Biochemist: The target is an ArsR-family transcriptional regulator from Pseudomonadota: MRPHDKFIDQSKALAGEPRILILQWLKHSREHFSHQITGDPALIGVCVTLITEKLGMSQPTVSRHLDLLKQAGFLRVKKIGKWAFYSRDETAIDEYKAWLIEQV

The starting nanobody, numbered sequentially, is: QWQLVESGGGLVQAGGSLRLSCTASGFTFSDAAFGWYRQTAGNEREWVALIFSEGETIYADSVKGRFTISRDNAKNTVYLQMNSLKPEDTAVYYCTATKDEYGRYLIGYWGQGTPVTVSS

Folding the sequences together gives this model.
């Protein structure tokens, strides 16, 4: 694997409006998901059901977007029983931003 | 419809303890997730603790080590044991419940709240 392949895959993962929206909403998750009653969205993450509701897409489609962002390293998932909570991986996002600043 | 009734709030001195109870009816208690939130006047509700149907618990950092959430499925009751109370724990405490076995839309329920005042 060449050194740039990670950052190229990350750039591909961002090339979709639903995935940009997910990242934007999760950046301000208390504002966008204040109605979540399964924990503070900024602390535990946002459950997949609420993300699906906000996008207005089918759950399989939303799960694919979330998987693409997770595989790129931009999201983390916490699974508790049947629940999945998604949050931003700020370290990985900051690394990608630093790469863009230095190389693009 | 789910009903949630909180009790056990009151006035307590800093450093003291209280145990809140939340009794649930109108649904299958054992497969639900329960939580506690709290709210001070003029502020949004703050998450405190969650307990999932399988027993996993999680806490807000501000209460970790001082509060313990537990459930008694035989009594359809969720508890919040609050120890080492501080004036900043003063709030109305709300019990919440939700069920989502398939990652579908959540139906969230809230109790009426039980006030807790911690004096210095």
């Amino acid at each position: 694997m060449r050194p740039h392949d990670k950052f190229i895959d990350q750039s591909k993962a961002l090339a979709g409006e639903p995935r940009i929206l997910i990242l934007q909403w999760l950046k301000h998750s208390r504002e966008h998901f204040s109605h979540q009653i399964t924990g503070d969205p900024a602390l535990i993450g946002v459950c997949v059901t609420l993300i699906t509701e906000k996008l207005g897409m089918s759950q399989p489609t939303v799960s694919r977007h979330l998987d693409l962002l997770k595989q790129a390293g931009f999201l983390r998932v916490k699974k508790i029983g049947k629940w999945a909570f998604y949050s931003r991986d700020e370290t990985a996002i900051d690394e990608y931003k630093a790469w863009l600043i230095e190389q693009v | 419809q789910w009903q949630l009734v909180e009790s056990g709030g009151g006035l307590v001195q800093a450093g003291g303890s209280l145990r809140l109870s939340c009794t649930a009816s109108g649904f299958t208690f054992s497969d639900a997730a329960f939580g506690w939130y709290r709210q001070t006047a003029g502020n949004e509700r703050e998450w405190v603790a969650l307990i999932f149907s399988e027993g996993e618990t999680i806490y807000a950092d501000s209460v970790k080590g001082r509060f313990t959430i537990s459930r008694d499925n035989a009594k359809n009751t969720v508890y919040l044991q609050m120890n080492s109370l501080k004036p900043e724990d003063t709030a109305v405490y709300y019990c919440t419940a939700t069920k989502d076995e398939y990652g579908r839309y959540l139906i969230g329920y809230w109790g009426q709240g039980t006030p807790v005042t911690v004096s210095s």

Structural biologist: All structures and binding effects here are predictions, so experiments might show something different.

Biochemist: The first candidate is L106G, in CDR3, where the leucine rests against target Trp83. Is it predicted to bind more strongly?

Structural biologist: No, it appears comparable, so the starting design remains the incumbent. Glycine makes no lasting contact, suggesting that this packing is dispensable here.

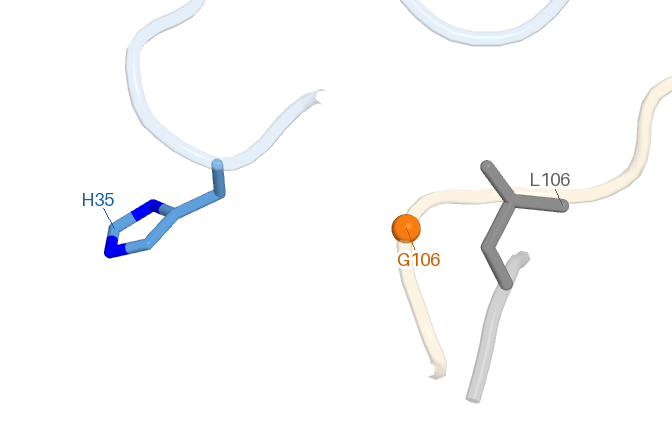
L106G near target His35, with the old binder overlaid on the new pose, the old side chain gray, the new residue orange and the target blue. The close-ups each come from a single predicted structure, whose polar contacts are dashed; the text follows the consensus of the predictions, so the two can differ.

Biochemist: In CDR2, Phe52 contacts target Ile80, Trp83 and Phe85. Would F52I be a step backward?

Structural biologist: No, a predicted step forward, and it becomes the incumbent. Isoleucine keeps Ile80 and Trp83, and the pose shifts. Binder Trp47 gains target Ile44, binder Tyr105 gains target Leu50, and binder Glu56 hydrogen-bonds to the target's Gly81 backbone. Binder Tyr37 loses its bond to target Gln36, and binder Thr98 leaves Trp83. The smaller hydrophobe may allow better seating overall.

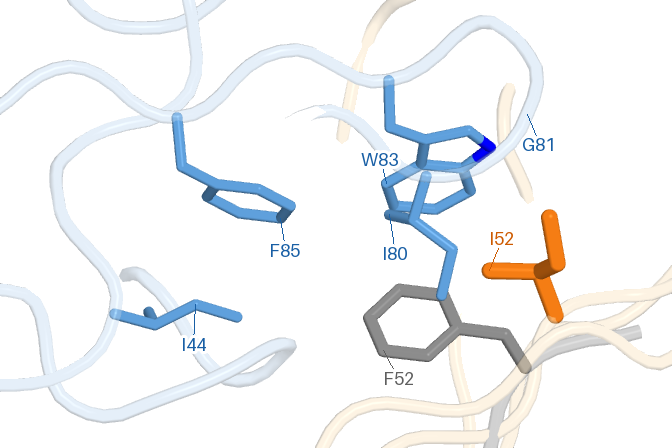
F52I with target Ile44, Ile80, Gly81, Trp83 and Phe85.

Biochemist: Thr98 in CDR3 lies against target Ile37. Is T98L expected to keep, gain or lose binding?

Structural biologist: Likely to lose it. No reliable pose emerges, so crowding by the larger leucine is only a guess.

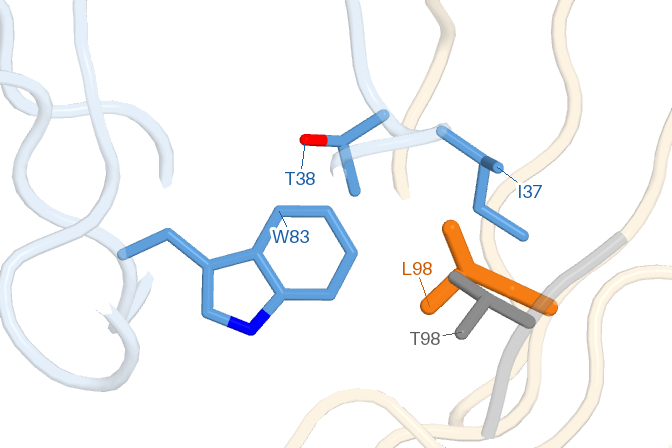
T98L with target Ile37, Thr38 and Trp83.

Biochemist: Gly108 in CDR3 just grazes target Ile37. Could G108A cost the binder some grip?

Structural biologist: Yes, the modelled grip loosens. Alanine packs against Ile37, but binder Tyr105 loses target Leu50. Perhaps a methyl group offers too little to repay disturbing the loop.

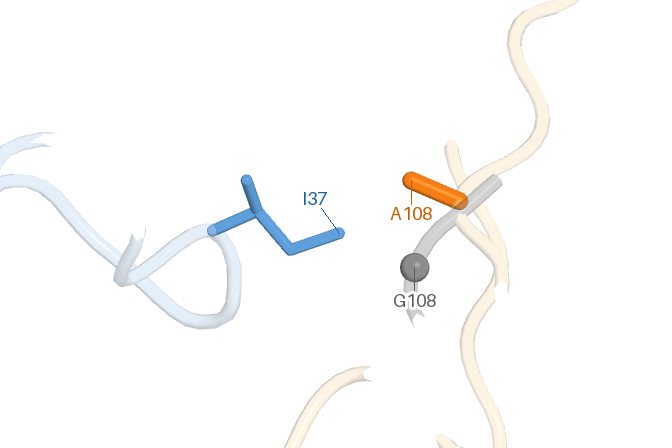
G108A with target Ile37.

Biochemist: Binder Ile52 sits against target Ile80 and Trp83. Predict how I52N affects complex formation.

Structural biologist: It is predicted to be disfavoured. There is no trustworthy pose to inspect, but a polar amide probably suits this hydrophobic patch poorly.

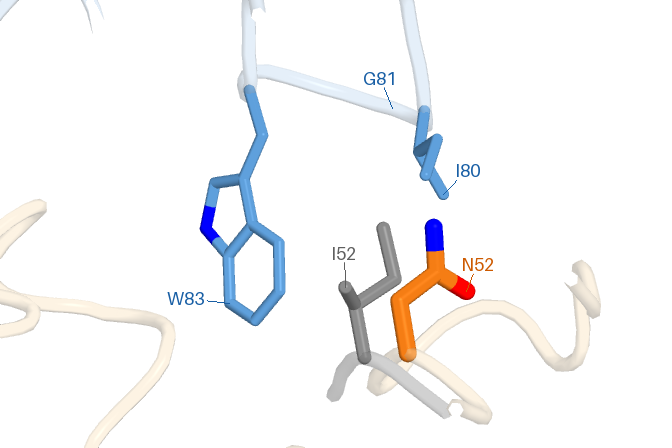
I52N with target Ile80, Gly81 and Trp83.

Biochemist: Tyr105 in CDR3 leans on target Leu50. Would Y105L hurt how the binder sticks?

Structural biologist: No, no real effect is expected, and tyrosine stays. Leucine only brushes target Leu50 and Glu53, so the ring's packing seems to add little by itself.

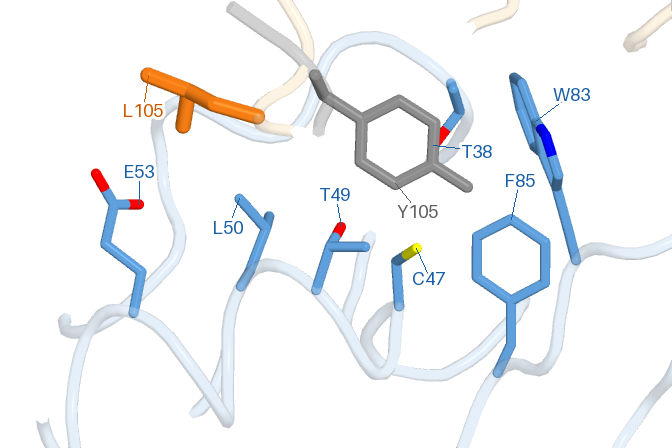
Y105L with target Thr38, Cys47, Thr49, Leu50, Glu53, Trp83 and Phe85.

Biochemist: Ile58 in CDR2 touches target Ile44 and Ile80. Is the I58F candidate predicted to bind more strongly?

Structural biologist: No, it appears to bind more weakly. Phenylalanine keeps only Ile80. Binder Thr98 regains target Trp83, but binder Glu56 loses both Ile80 and its bond to target Gly81. The bulky ring may displace that neighbour.

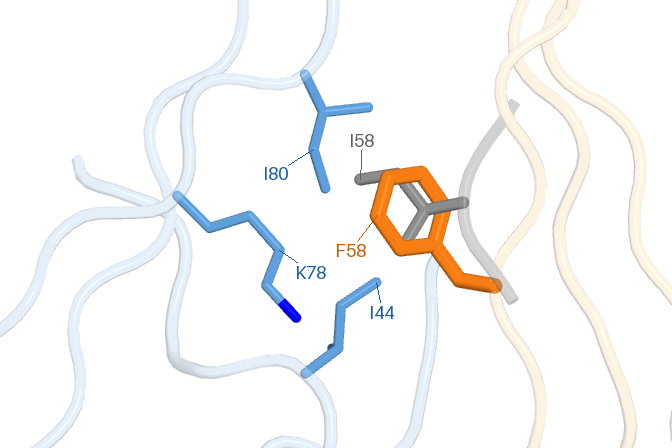
I58F with target Ile44, Lys78 and Ile80.

Biochemist: Would I58L, replacing the same isoleucine against target Ile44 and Ile80, be a step backward?

Structural biologist: No, a step forward in the predictions, and it joins F52I in the incumbent. Leucine keeps Ile80 and trades Ile44 for target Lys78. Its size is unchanged, so the different branching probably fits better.

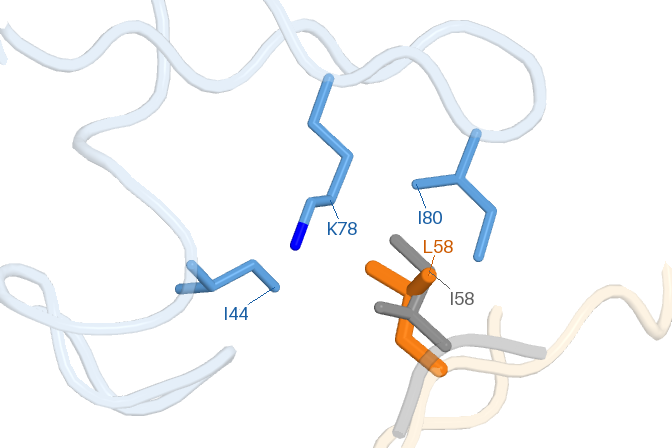
I58L with target Ile44, Lys78 and Ile80.

Biochemist: Gly103 in CDR3 skims target Thr49 and Gln59. Should I expect G103D to keep, gain or lose binding?

Structural biologist: Expect it to keep binding, leaving the incumbent in place. Aspartate only grazes Thr49, while binder Thr96 picks up target Ile37. The new charge apparently finds no partner.

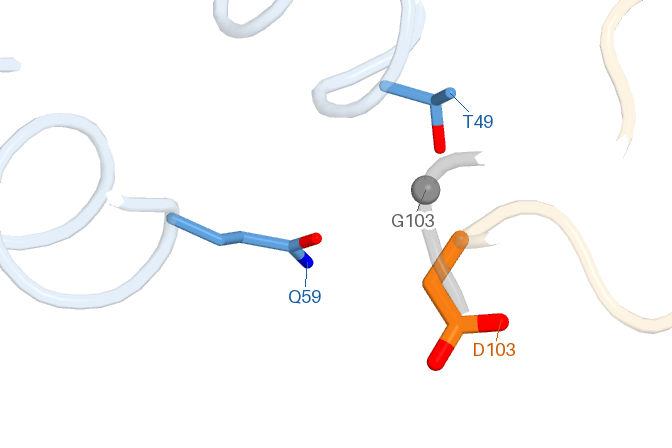
G103D with target Thr49 and Gln59.

Biochemist: Next door, binder Arg104 has only marginal contact with target Thr49. Could R104Q loosen the grip?

Structural biologist: No, the computed grip stays as before, and so does the incumbent. Glutamine is equally marginal. Binder Thr96 meets target Ile37 and binder Asp100 hydrogen-bonds to target Trp83, without evident benefit.

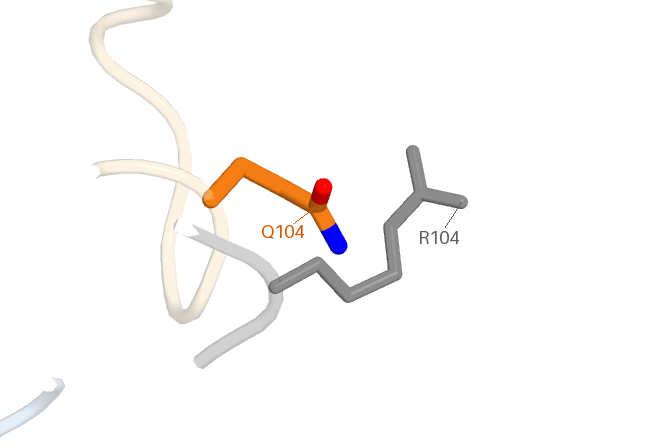
R104Q, with no target residue close enough to draw.

Biochemist: Back at binder Ile52, which contacts target Ile80 and Trp83, what does I52T do to complex formation?

Structural biologist: Formation is predicted to be disfavoured. Threonine touches both residues too, but being smaller and more polar, it probably buries them less effectively.

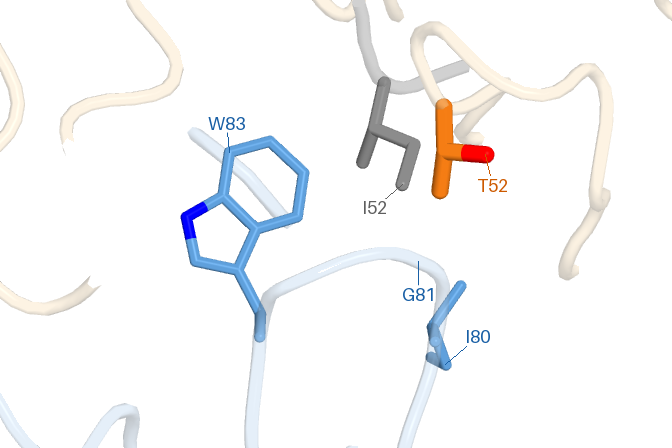
I52T with target Ile80, Gly81 and Trp83.

Biochemist: Ala33 in CDR1 scarcely reaches target Trp83. Would A33L hurt binding?

Structural biologist: Yes, it's predicted to hurt. Leucine packs against target Thr38 and Trp83, but the binder's Leu50 loses Thr38. The added bulk may displace a more useful contact.

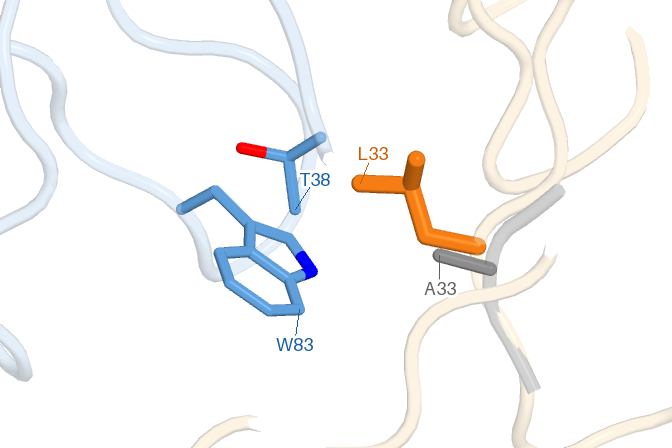
A33L with target Thr38 and Trp83.

Biochemist: R104T replaces the binder arginine that grazes target Thr49. Is this candidate predicted to bind more strongly?

Structural biologist: No, it appears weaker. Threonine brushes target Thr49 and Leu50, and binder Thr96 gains target Ile37. These contacts don't explain why threonine fares worse when glutamine is tolerated.

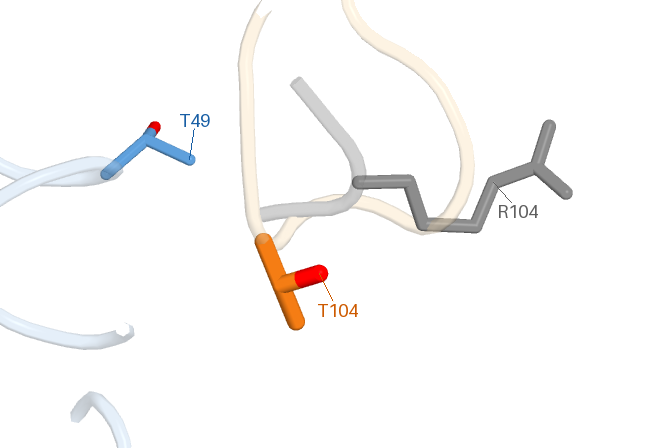
R104T with target Thr49.

Biochemist: Tyr109 in CDR3 lightly touches target Ile37. Would Y109H be a step backward?

Structural biologist: Yes, predicted binding worsens. Histidine has no persistent target contact. Losing so faint a touch hardly explains this, though tyrosine might help support the loop.

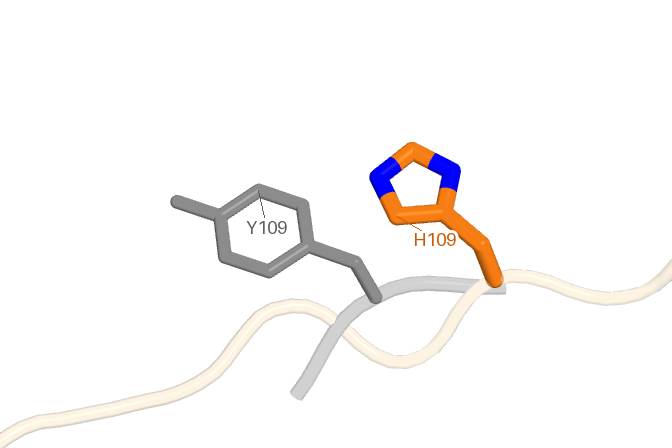
Y109H, with no target residue close enough to draw.

Biochemist: Thr57 in CDR2 sits at the fringe of target Ile80. Is T57Y expected to keep, gain or lose binding?

Structural biologist: Likely to lose it. Tyrosine still only skims Ile80, and binder Thr96 gains target Ile37. The contacts offer no clear cause.

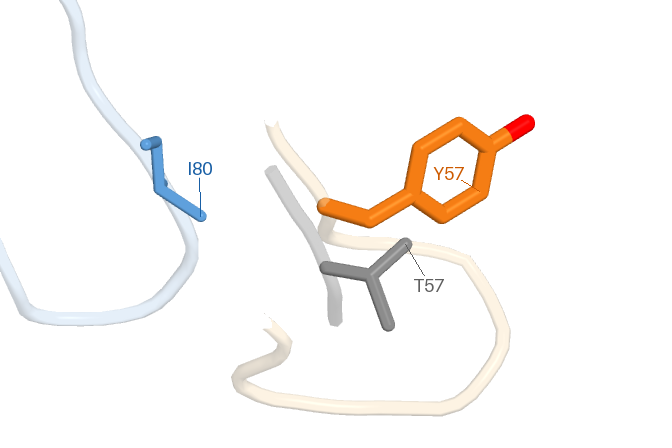
T57Y with target Ile80.

Biochemist: Binder Gly108 still just grazes target Ile37. Could G108N cost some grip?

Structural biologist: No, the predicted grip tightens greatly, and this becomes the incumbent. Asparagine packs against Ile37 and hydrogen-bonds to both the backbone and side chain of target His35. Binder Glu54 meets target Gly81 and bonds to the target's Lys82 backbone, while binder Thr96 replaces Thr98 against Ile37. The amide's hydrogen bonds, which alanine's methyl cannot make, probably account for the difference.

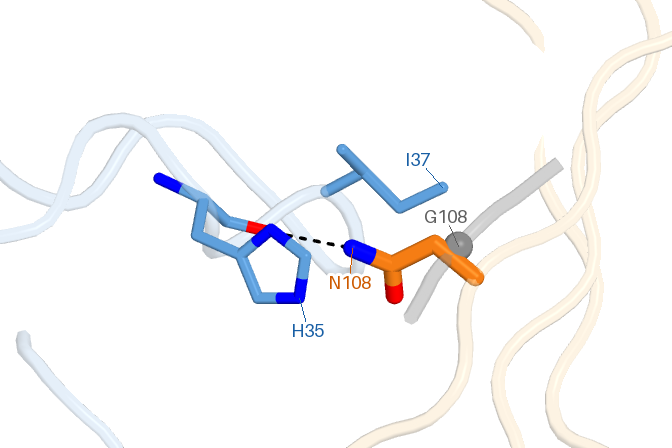
G108N with target His35 and Ile37.

Biochemist: Glu56 in CDR2 rests on target Ile80 and bonds to the Gly81 backbone. Predict the effect of E56Q on complex formation.

Structural biologist: It is predicted to be unaffected, so glutamate stays. Glutamine preserves both interactions, suggesting that the charge is unnecessary.

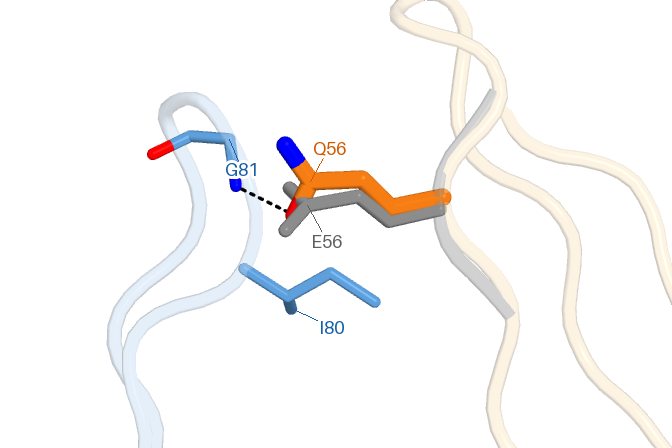
E56Q with target Ile80 and Gly81.

Biochemist: Which design comes out best overall?

Structural biologist: The one carrying the mutations F52I, I58L and G108N. It is predicted to bind far better than the start, with a confidently modelled interface: QWQLVESGGGLVQAGGSLRLSCTASGFTFSDAAFGWYRQTAGNEREWVALIISEGETLYADSVKGRFTISRDNAKNTVYLQMNSLKPEDTAVYYCTATKDEYGRYLINYWGQGTPVTVSS

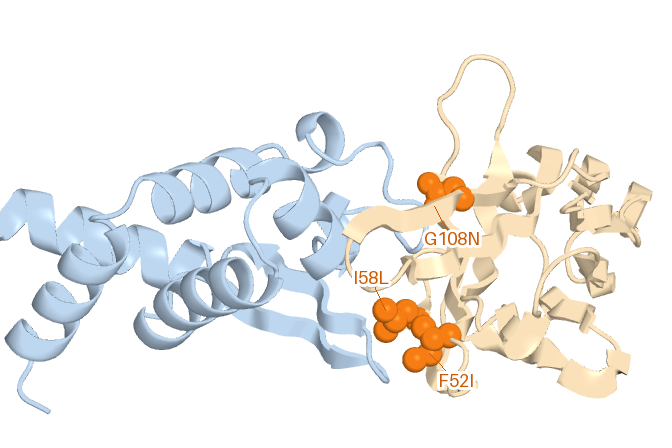
The final complex, with the target pale blue, the binder pale orange and the F52I, I58L and G108N side chains as orange spheres.

Biochemist: So what does this target want from a binder?

Structural biologist: The predictions favour medium-sized aliphatic side chains around target Ile80: isoleucine at binder position 52, which also reaches target Trp83, and leucine at 58, which in the final complex also contacts target Ile44 and Lys78. Beside them, binder Glu54 and Glu56 hydrogen-bond to the target backbone, and glutamine serves equally at 56.

Along the target loop from His35 to Asp40, they favour asparagine at binder position 108, bonding to His35. The binder's framework aromatics Tyr37, Trp47 and Trp110 also line this loop, although no mutation tests them.

They disfavour polar residues at binder position 52, phenylalanine at 52 or 58, leucine at 33 or 98, and alanine at 108. Light contact is no guarantee that a position is free to change: G103D and R104Q are tolerated, but T57Y, R104T and Y109H all weaken predicted binding.